Engineer: This site offers a strand edge whose backbone needs hydrogen-bond partners, with greasy side chains and charged loops around it. How does a small protein satisfy all of these? The target is the second RecA-like helicase domain of a type I restriction endonuclease HsdR protein from Gammaproteobacteria.

The target sequence: MENSQQTINTKAEIMLEHFIPSVVNAKKLHGKAKGMVITQNIETAIRYYQAITRLLEAQGKPFKAVVAFSGDKTVDGIEYTEAGINGFPETKTRDKFNTDEYRLLIVPNKYLTGFDQPKLAAMYVDKKLQGVMAV

The starting 63-residue minibinder, which receives the edits: MLIFPVSFGDDIEETKKTSDEWMKSYPKELREKAKEKLKDAKSVEEFRKASIELVKELLEENQ

Predicted starting complex, target first:
């Protein structure tokens, strides 16, 4: 399975190693710029949320991430919903993502077009590059 | 994992410049495909929408 937890942890590190210097510290869009992490499915989105949140906490929580998906999903025997993960109702997710407190949105590909964010500066797409070296 | 530039304010010229800079790290075939998909964008909004469409296409091609 190409999205094992160890691989997801490593990719999350790489995503933040780009996003923080190149977007946040560079003050893209006058310090308002957002990023998105696009995953292949809901389980992977939940695993990225957990990895990214843990990494951000280790850095003193410079900002937060939100996740978006519909319904519930069981991962490692635990049932998750968007509201349960984020800590607010699904109807508030867009508004929260528009605040300075939240800089990353994590979404499965299926839900990508539901989030047209004018301040989006970067997307981090979870896929393996065909025929080339993955970095 | 791919890093896609999307939009940088209301300035299409700066957005395309940043896009060209970030695409230097892409494999040649992907860089050429991305440049072709994005070259005709006349506004930041068009560039953002084309970028999202390209990402969707890439994800569908490589289940």
């Amino acid at each position: 399975m190409e999205n094992s937890q160890q691989t997801i942890n490593t990719k999350a590190e790489i995503m933040l190693e780009h996003f923080i210097p190149s977007v946040v510290n560079a003050k893209k869009l006058h310090g308002k710029a957002k990023g998105m992490v696009i995953t292949q499915n809901i389980e992977t989105a939940i695993r990225y949320y957990q990895a990214i949140t843990r990494l951000l906490e280790a850095q003193g929580k410079p900002f937060k991430a939100v996740v978006a998906f519909s319904g519930d999903k069981t991962v490692d025997g635990i049932e998750y919903t968007e509201a349960g993960i984020n800590g607010f109702p699904e109807t508030k997710t867009r508004d929260k993502f528009n605040t300075d407190e939240y800089r990353l949105l994590i979404v499965p590909n299926k839900y990508l077009t539901g989030f047209d964010q004018p301040k989006l500066a970067a997307m981090y797409v979870d896929k393996k590059l065909q025929g080339v070296m993955a970095v | 994992m791919l890093i896609f530039p999307v939009s940088f304010g209301d300035d299409i010229e700066e957005t395309k410049k940043t896009s060209d800079e970030w695409m230097k790290s892409y494999p040649k075939e992907l860089r050429e495909k991305a440049k072709e998909k994005l070259k005709d964008a006349k506004s930041v909004e068009e560039f953002r929408k084309a970028s999202i469409e390209l990402v969707k296409e890439l994800l569908e091609e490589n289940q």

Analyst: Every structure and outcome here is a prediction, with no affinity measurement behind it. The binder's first strand pairs with the target's strand around Met123 and Val125, while its third helix covers target Leu112 and Thr113.

Engineer: What happens with serine 7 to valine and proline 27 to tyrosine?

Analyst: Predicted affinity falls sharply. In the starting design, binder Ser7 hydrogen-bonds to the backbone of target Pro118 and Leu120, while Pro27 only grazes target Leu129. Branched valine may crowd that loop, but the variant has no reliable placement to inspect.

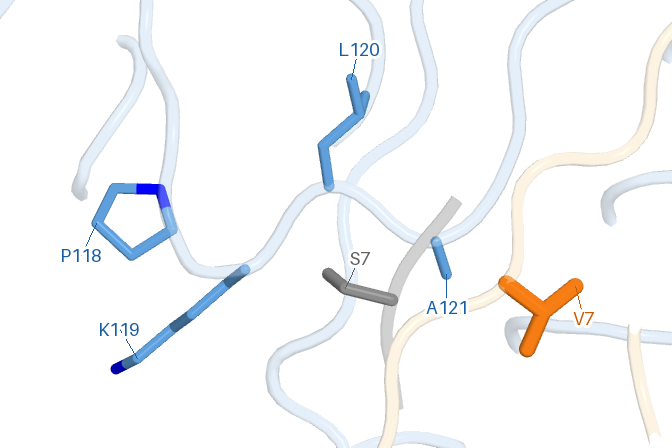
Serine 7 to valine, overlaid on the earlier pose near target Pro118 and Leu120, with the old side chain gray, the new orange and target residues blue. Only one of the repeated predictions is pictured each time, with dashes for its possible hydrogen bonds; the discussion ignores those that don't recur across predictions.

Engineer: And arginine 48 to methionine with lysine 56 to isoleucine?

Analyst: That is a poorer predicted binder, and its pose is uncertain. Binder Arg48 forms a salt bridge with target Asp116, which neutral methionine cannot do. Lys56, which rests on target Thr113, changes too, so the cause is unresolved.

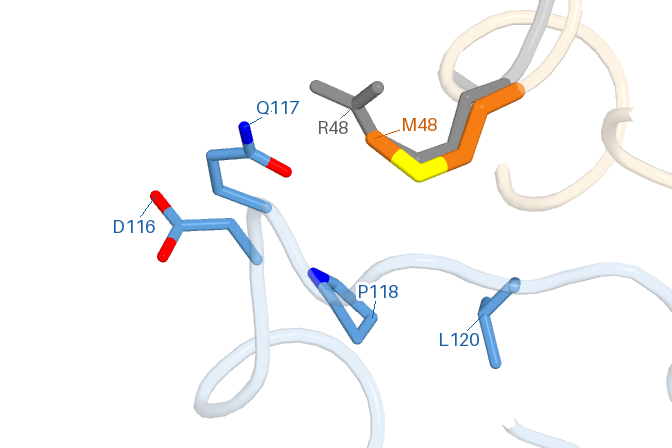
Arginine 48 to methionine near target Asp116 and Pro118.

Engineer: How about serine 7 to glycine and phenylalanine 8 to proline?

Analyst: Predicted affinity rises, making this the best design so far. Binder Gly7 gives up serine's bond to target Pro118 but makes backbone hydrogen bonds with Leu120 and Ala121. Pro8 touches target Lys28 and Ala121 more lightly than phenylalanine does. Flexible glycine beside rigid proline may shape the loop for backbone pairing.

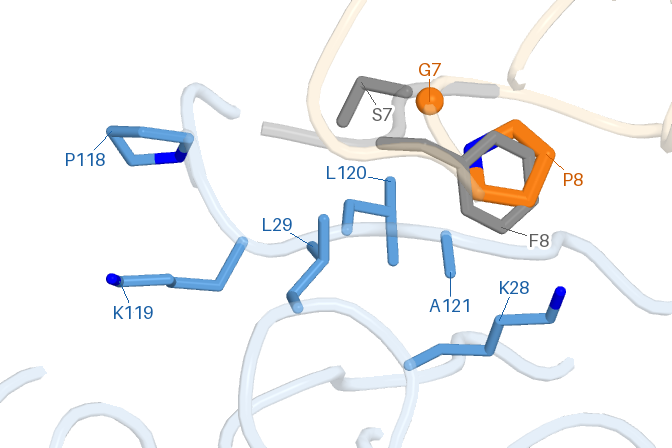
Serine 7 to glycine and phenylalanine 8 to proline near target Lys28, Leu120 and Ala121.

Engineer: From there, methionine 1 to tyrosine and glutamine 63 to leucine?

Analyst: The result is a much poorer predicted binder. At the binder's tip, Met1 lies against target Tyr48, Tyr124, Val125 and Asp126. Tyrosine keeps only Asp126 and shifts toward Ile14 and Met15, perhaps because a rigid ring fits less well. Binder Leu63 also loses a faint contact with target Asn109.

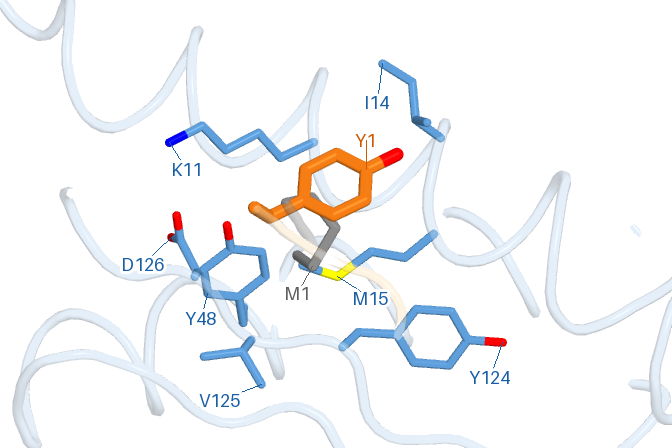
Methionine 1 to tyrosine near target Ile14, Met15 and Asp126.

Engineer: What about aspartate 10 to serine, leucine 59 to lysine and glutamine 63 to lysine?

Analyst: Predicted affinity falls. Binder Ser10 loses aspartate's hydrogen bond to target His30, and Lys63 finds no lasting partner. Lys59 keeps leucine's contacts with target Asn109 and Lys127, but setting like charges together may carry a cost.

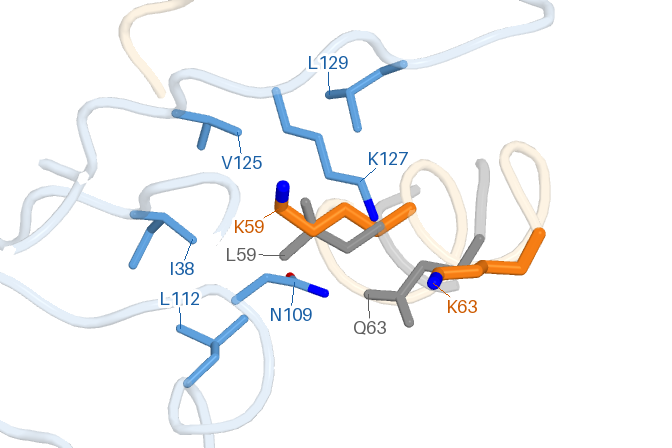
Leucine 59 to lysine and glutamine 63 to lysine near target Asn109 and Lys127.

Engineer: Take isoleucine 3 to methionine, proline 8 to glutamine and tryptophan 22 to tyrosine.

Analyst: They give a poorer predicted binder. Binder Met3 keeps its contacts, and Gln8 and Tyr22 add hydrogen bonds. However, the smaller ring retains only target His18, losing Ser22, Val23 and Ala122, and binder Gly7 loses its backbone bonds. The new bonds apparently fail to repay those losses.

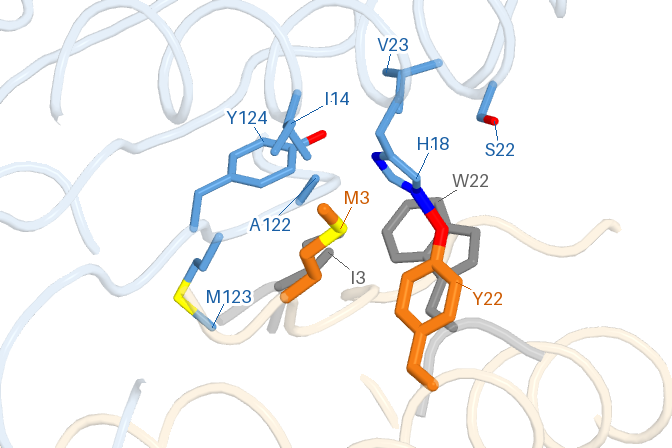
Tryptophan 22 to tyrosine and isoleucine 3 to methionine near target His18, Val23 and Tyr124.

Engineer: And phenylalanine 4 to methionine with threonine 18 to isoleucine?

Analyst: Predicted affinity rises steeply, and this becomes the best design so far. Binder Met4 keeps the backbone bond to target Met123 and packs against that residue instead of Val125. In the binder's first helix, Ile18 settles against target Lys28, which threonine only brushes. It plausibly suits lysine's hydrocarbon stem, though neither edit is isolated.

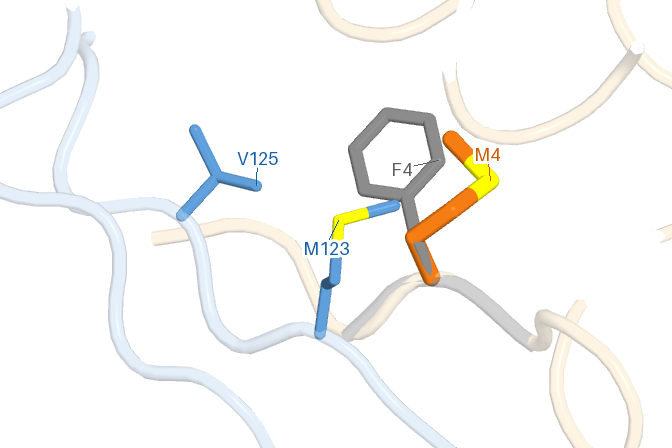
Phenylalanine 4 to methionine near target Met123 and Val125.

Engineer: Building on that, arginine 48 to phenylalanine and leucine 58 to tyrosine?

Analyst: This is a far poorer predicted binder, with no dependable pose. Again the salt bridge to target Asp116 becomes impossible. Binder Leu58 bonds to target Lys127 through its backbone, which a bulkier side chain might displace.

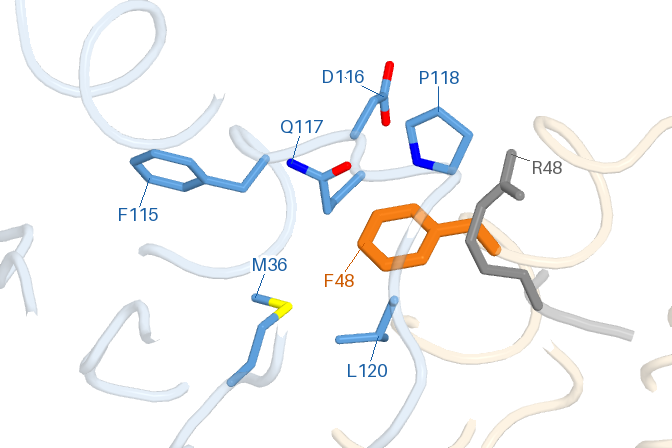
Arginine 48 to phenylalanine near target Asp116 and Pro118.

Engineer: What do methionine 1 to glycine and proline 8 to leucine do?

Analyst: Predicted affinity falls a long way. Binder Met1 now packs against target Ile14 and Met15, and glycine has no side chain to do so. Leu8 still contacts target Ala121, though it lacks proline's backbone restraint.

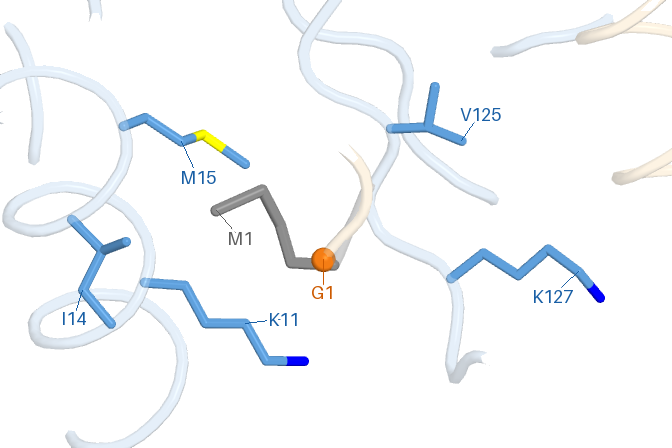
Methionine 1 to glycine near target Ile14 and Met15.

Engineer: How do valine 6 to tyrosine and leucine 59 to alanine fare?

Analyst: They make a much poorer predicted binder that cannot be placed with confidence. Binder Val6 nestles against target Leu120 through Met123, where tyrosine may not fit. Ala59 also has less reach toward target Asn109 and Lys127.

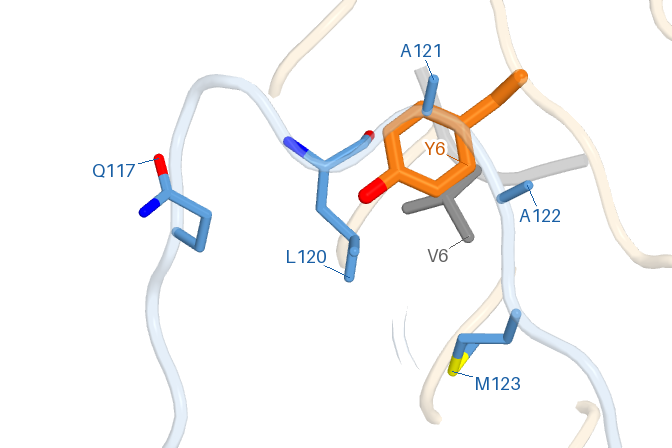
Valine 6 to tyrosine, overlaid on the earlier pose near target Leu120 through Met123.

Engineer: And leucine 2 to glutamate with isoleucine 52 to valine?

Analyst: Predicted affinity falls. Binder Glu2 preserves the backbone bond to target Val125 but puts a charge against greasy Leu129. The shorter Val52 hardly reaches target Met123, which isoleucine contacts. Either could weaken hydrophobic packing.

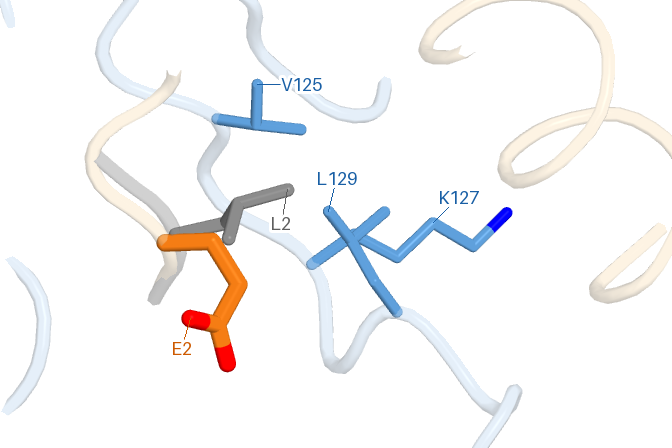
Leucine 2 to glutamate near target Val125 and Leu129.

Engineer: Consider isoleucine 3 to leucine and proline 8 to arginine.

Analyst: The pair yields a far poorer predicted binder. Binder Leu3 still contacts target His18 and Tyr124. Arg8 leaves target Ala121 for Leu29 and the backbone of Ser22, while binder Trp22 loses target Val23. These contacts don't readily explain so large a drop.

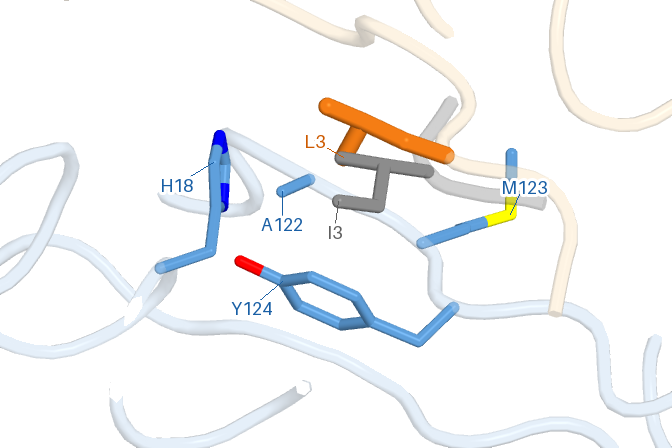
Isoleucine 3 to leucine near target His18 and Tyr124.

Engineer: What about valine 6 to tyrosine with asparagine 62 to serine?

Analyst: Predicted affinity falls heavily, and no trustworthy pose emerges. Binder Asn62 normally touches target Lys127, but tyrosine 6 has now fared badly with different companions, suggesting crowding against the target's strand.

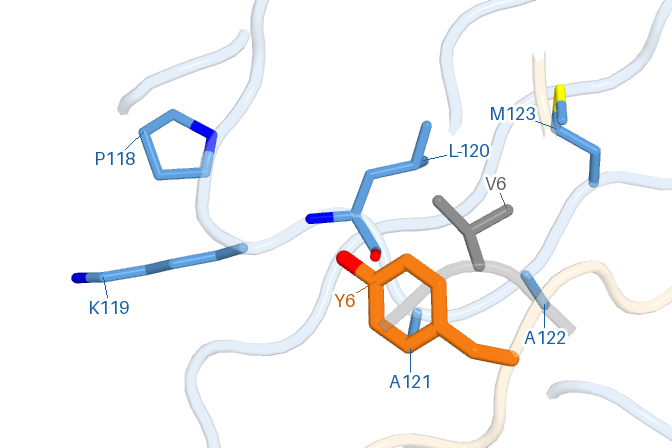
Valine 6 to tyrosine, overlaid on the earlier pose near target Ala121 and Met123.

Engineer: And valine 6 to alanine, serine 25 to aspartate and leucine 59 to phenylalanine?

Analyst: This is a better predicted binder and is carried forward as the best design so far. Binder Phe59 keeps target Asn109 and Lys127 and adds Ile38, Thr39, Gln40 and Val125, apparently filling space that leucine leaves open. Ala6 packs less but retains its backbone bond to target Ala121. Position 25 stays off the interface. The step cannot apportion credit.

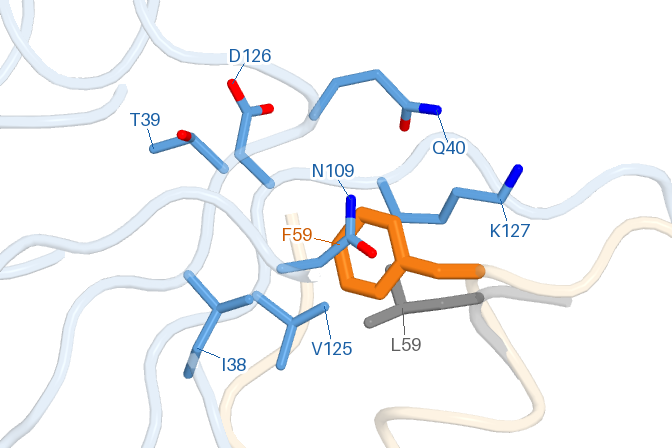
Leucine 59 to phenylalanine near target Ile38, Gln40, Asn109 and Val125.

Engineer: On that design, methionine 1 to leucine and tryptophan 22 to threonine?

Analyst: Predicted affinity falls substantially. Binder Leu1 trades target Lys11 for Tyr124 while keeping Ile14 and Met15. Thr22 loses all of tryptophan's packing on target His18, Val23 and Ala122, which seems the likelier cause.

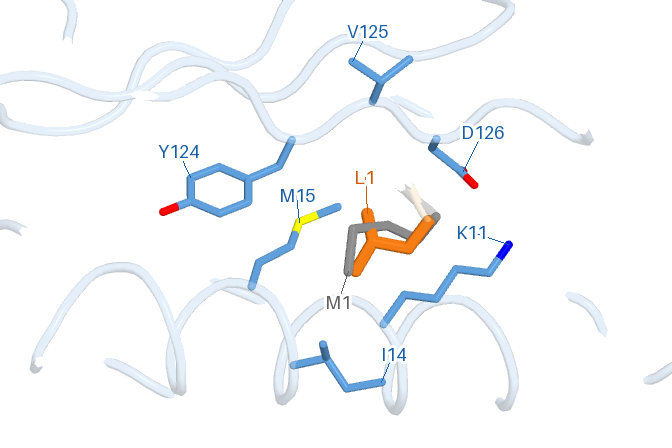
Methionine 1 to leucine near target Lys11, Ile14, Met15 and Tyr124.

Engineer: How about methionine 4 to isoleucine and glutamate 61 to leucine?

Analyst: Predicted affinity is essentially unchanged, so neither edit is kept. Binder Ile4 holds target Met123 and adds Val125, and Leu61 newly reaches target Val132. Binder Ile18 loses target Lys28, however, and Asp10 shifts partners, so gains and losses may cancel.

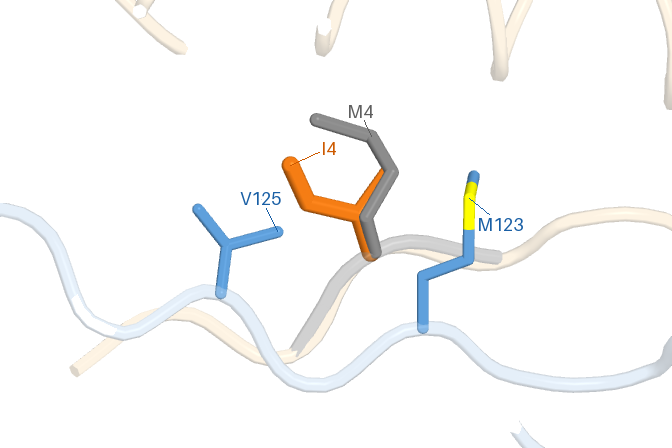
Methionine 4 to isoleucine near target Met123 and Val125.

Engineer: And proline 5 to leucine with isoleucine 18 to aspartate?

Analyst: That makes a much poorer predicted binder. Binder Leu5 packs against target Met123, which proline only skims, and Asp18 swaps packing on target Lys28 for a salt bridge. Binder Ala6 and Asp10 lose packing on target Ala121 and His30, respectively. The bridge may not replace hydrophobic contact, or losing proline may unsettle the strand.

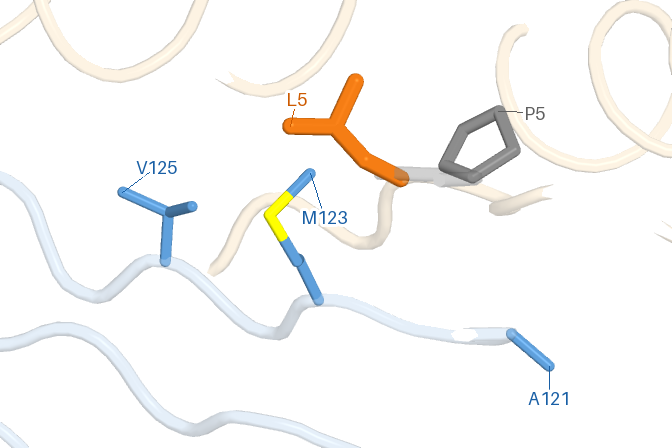
Proline 5 to leucine near target Ala121 and Met123.

Engineer: Which design comes out best overall?

Analyst: The one carrying Met4, Ala6, Gly7, Pro8, Ile18, Asp25 and Phe59. It is a far better predicted binder than the start, with a confidently modelled interface.

Its sequence: MLIMPAGPGDDIEETKKISDEWMKDYPKELREKAKEKLKDAKSVEEFRKASIELVKELFEENQ

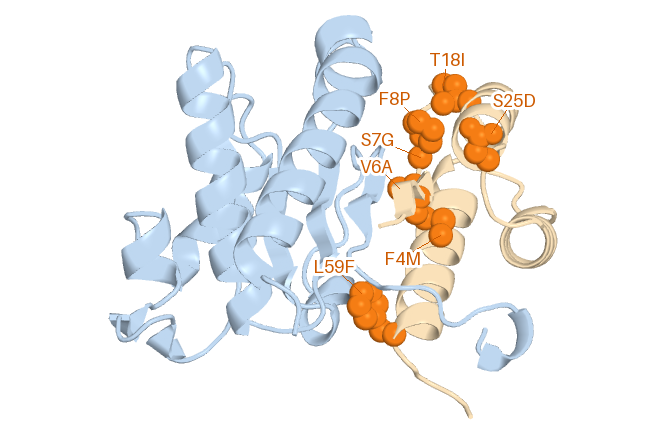
The final complex, with the target pale blue, the binder pale orange and side chains changed from the start as orange spheres.

Engineer: So what does this target want from a binder?

Analyst: The predictions favor backbone pairing from binder positions 2, 4, 6 and 7 to target Val125, Met123, Ala121 and Leu120, with a small residue at 6 followed by glycine and proline. Around that, they favor hydrophobic packing: Met1 on the target's Ile14 and Met15, Ile3 and Trp22 at its His18, Ile18 on its Lys28, and Met4, Ile52 and Val55 on its Met123. Binder Phe59 spans the patch around target Ile38 and Asn109, while Arg48 and Asp10 supply polar partners for target Asp116 and His30.

They disfavor a large ring at binder position 6, shrinking Met1 or Trp22, removing the charge at 48, and putting charges at 2, 18 or 59. Because every step combines edits, these preferences remain inferences.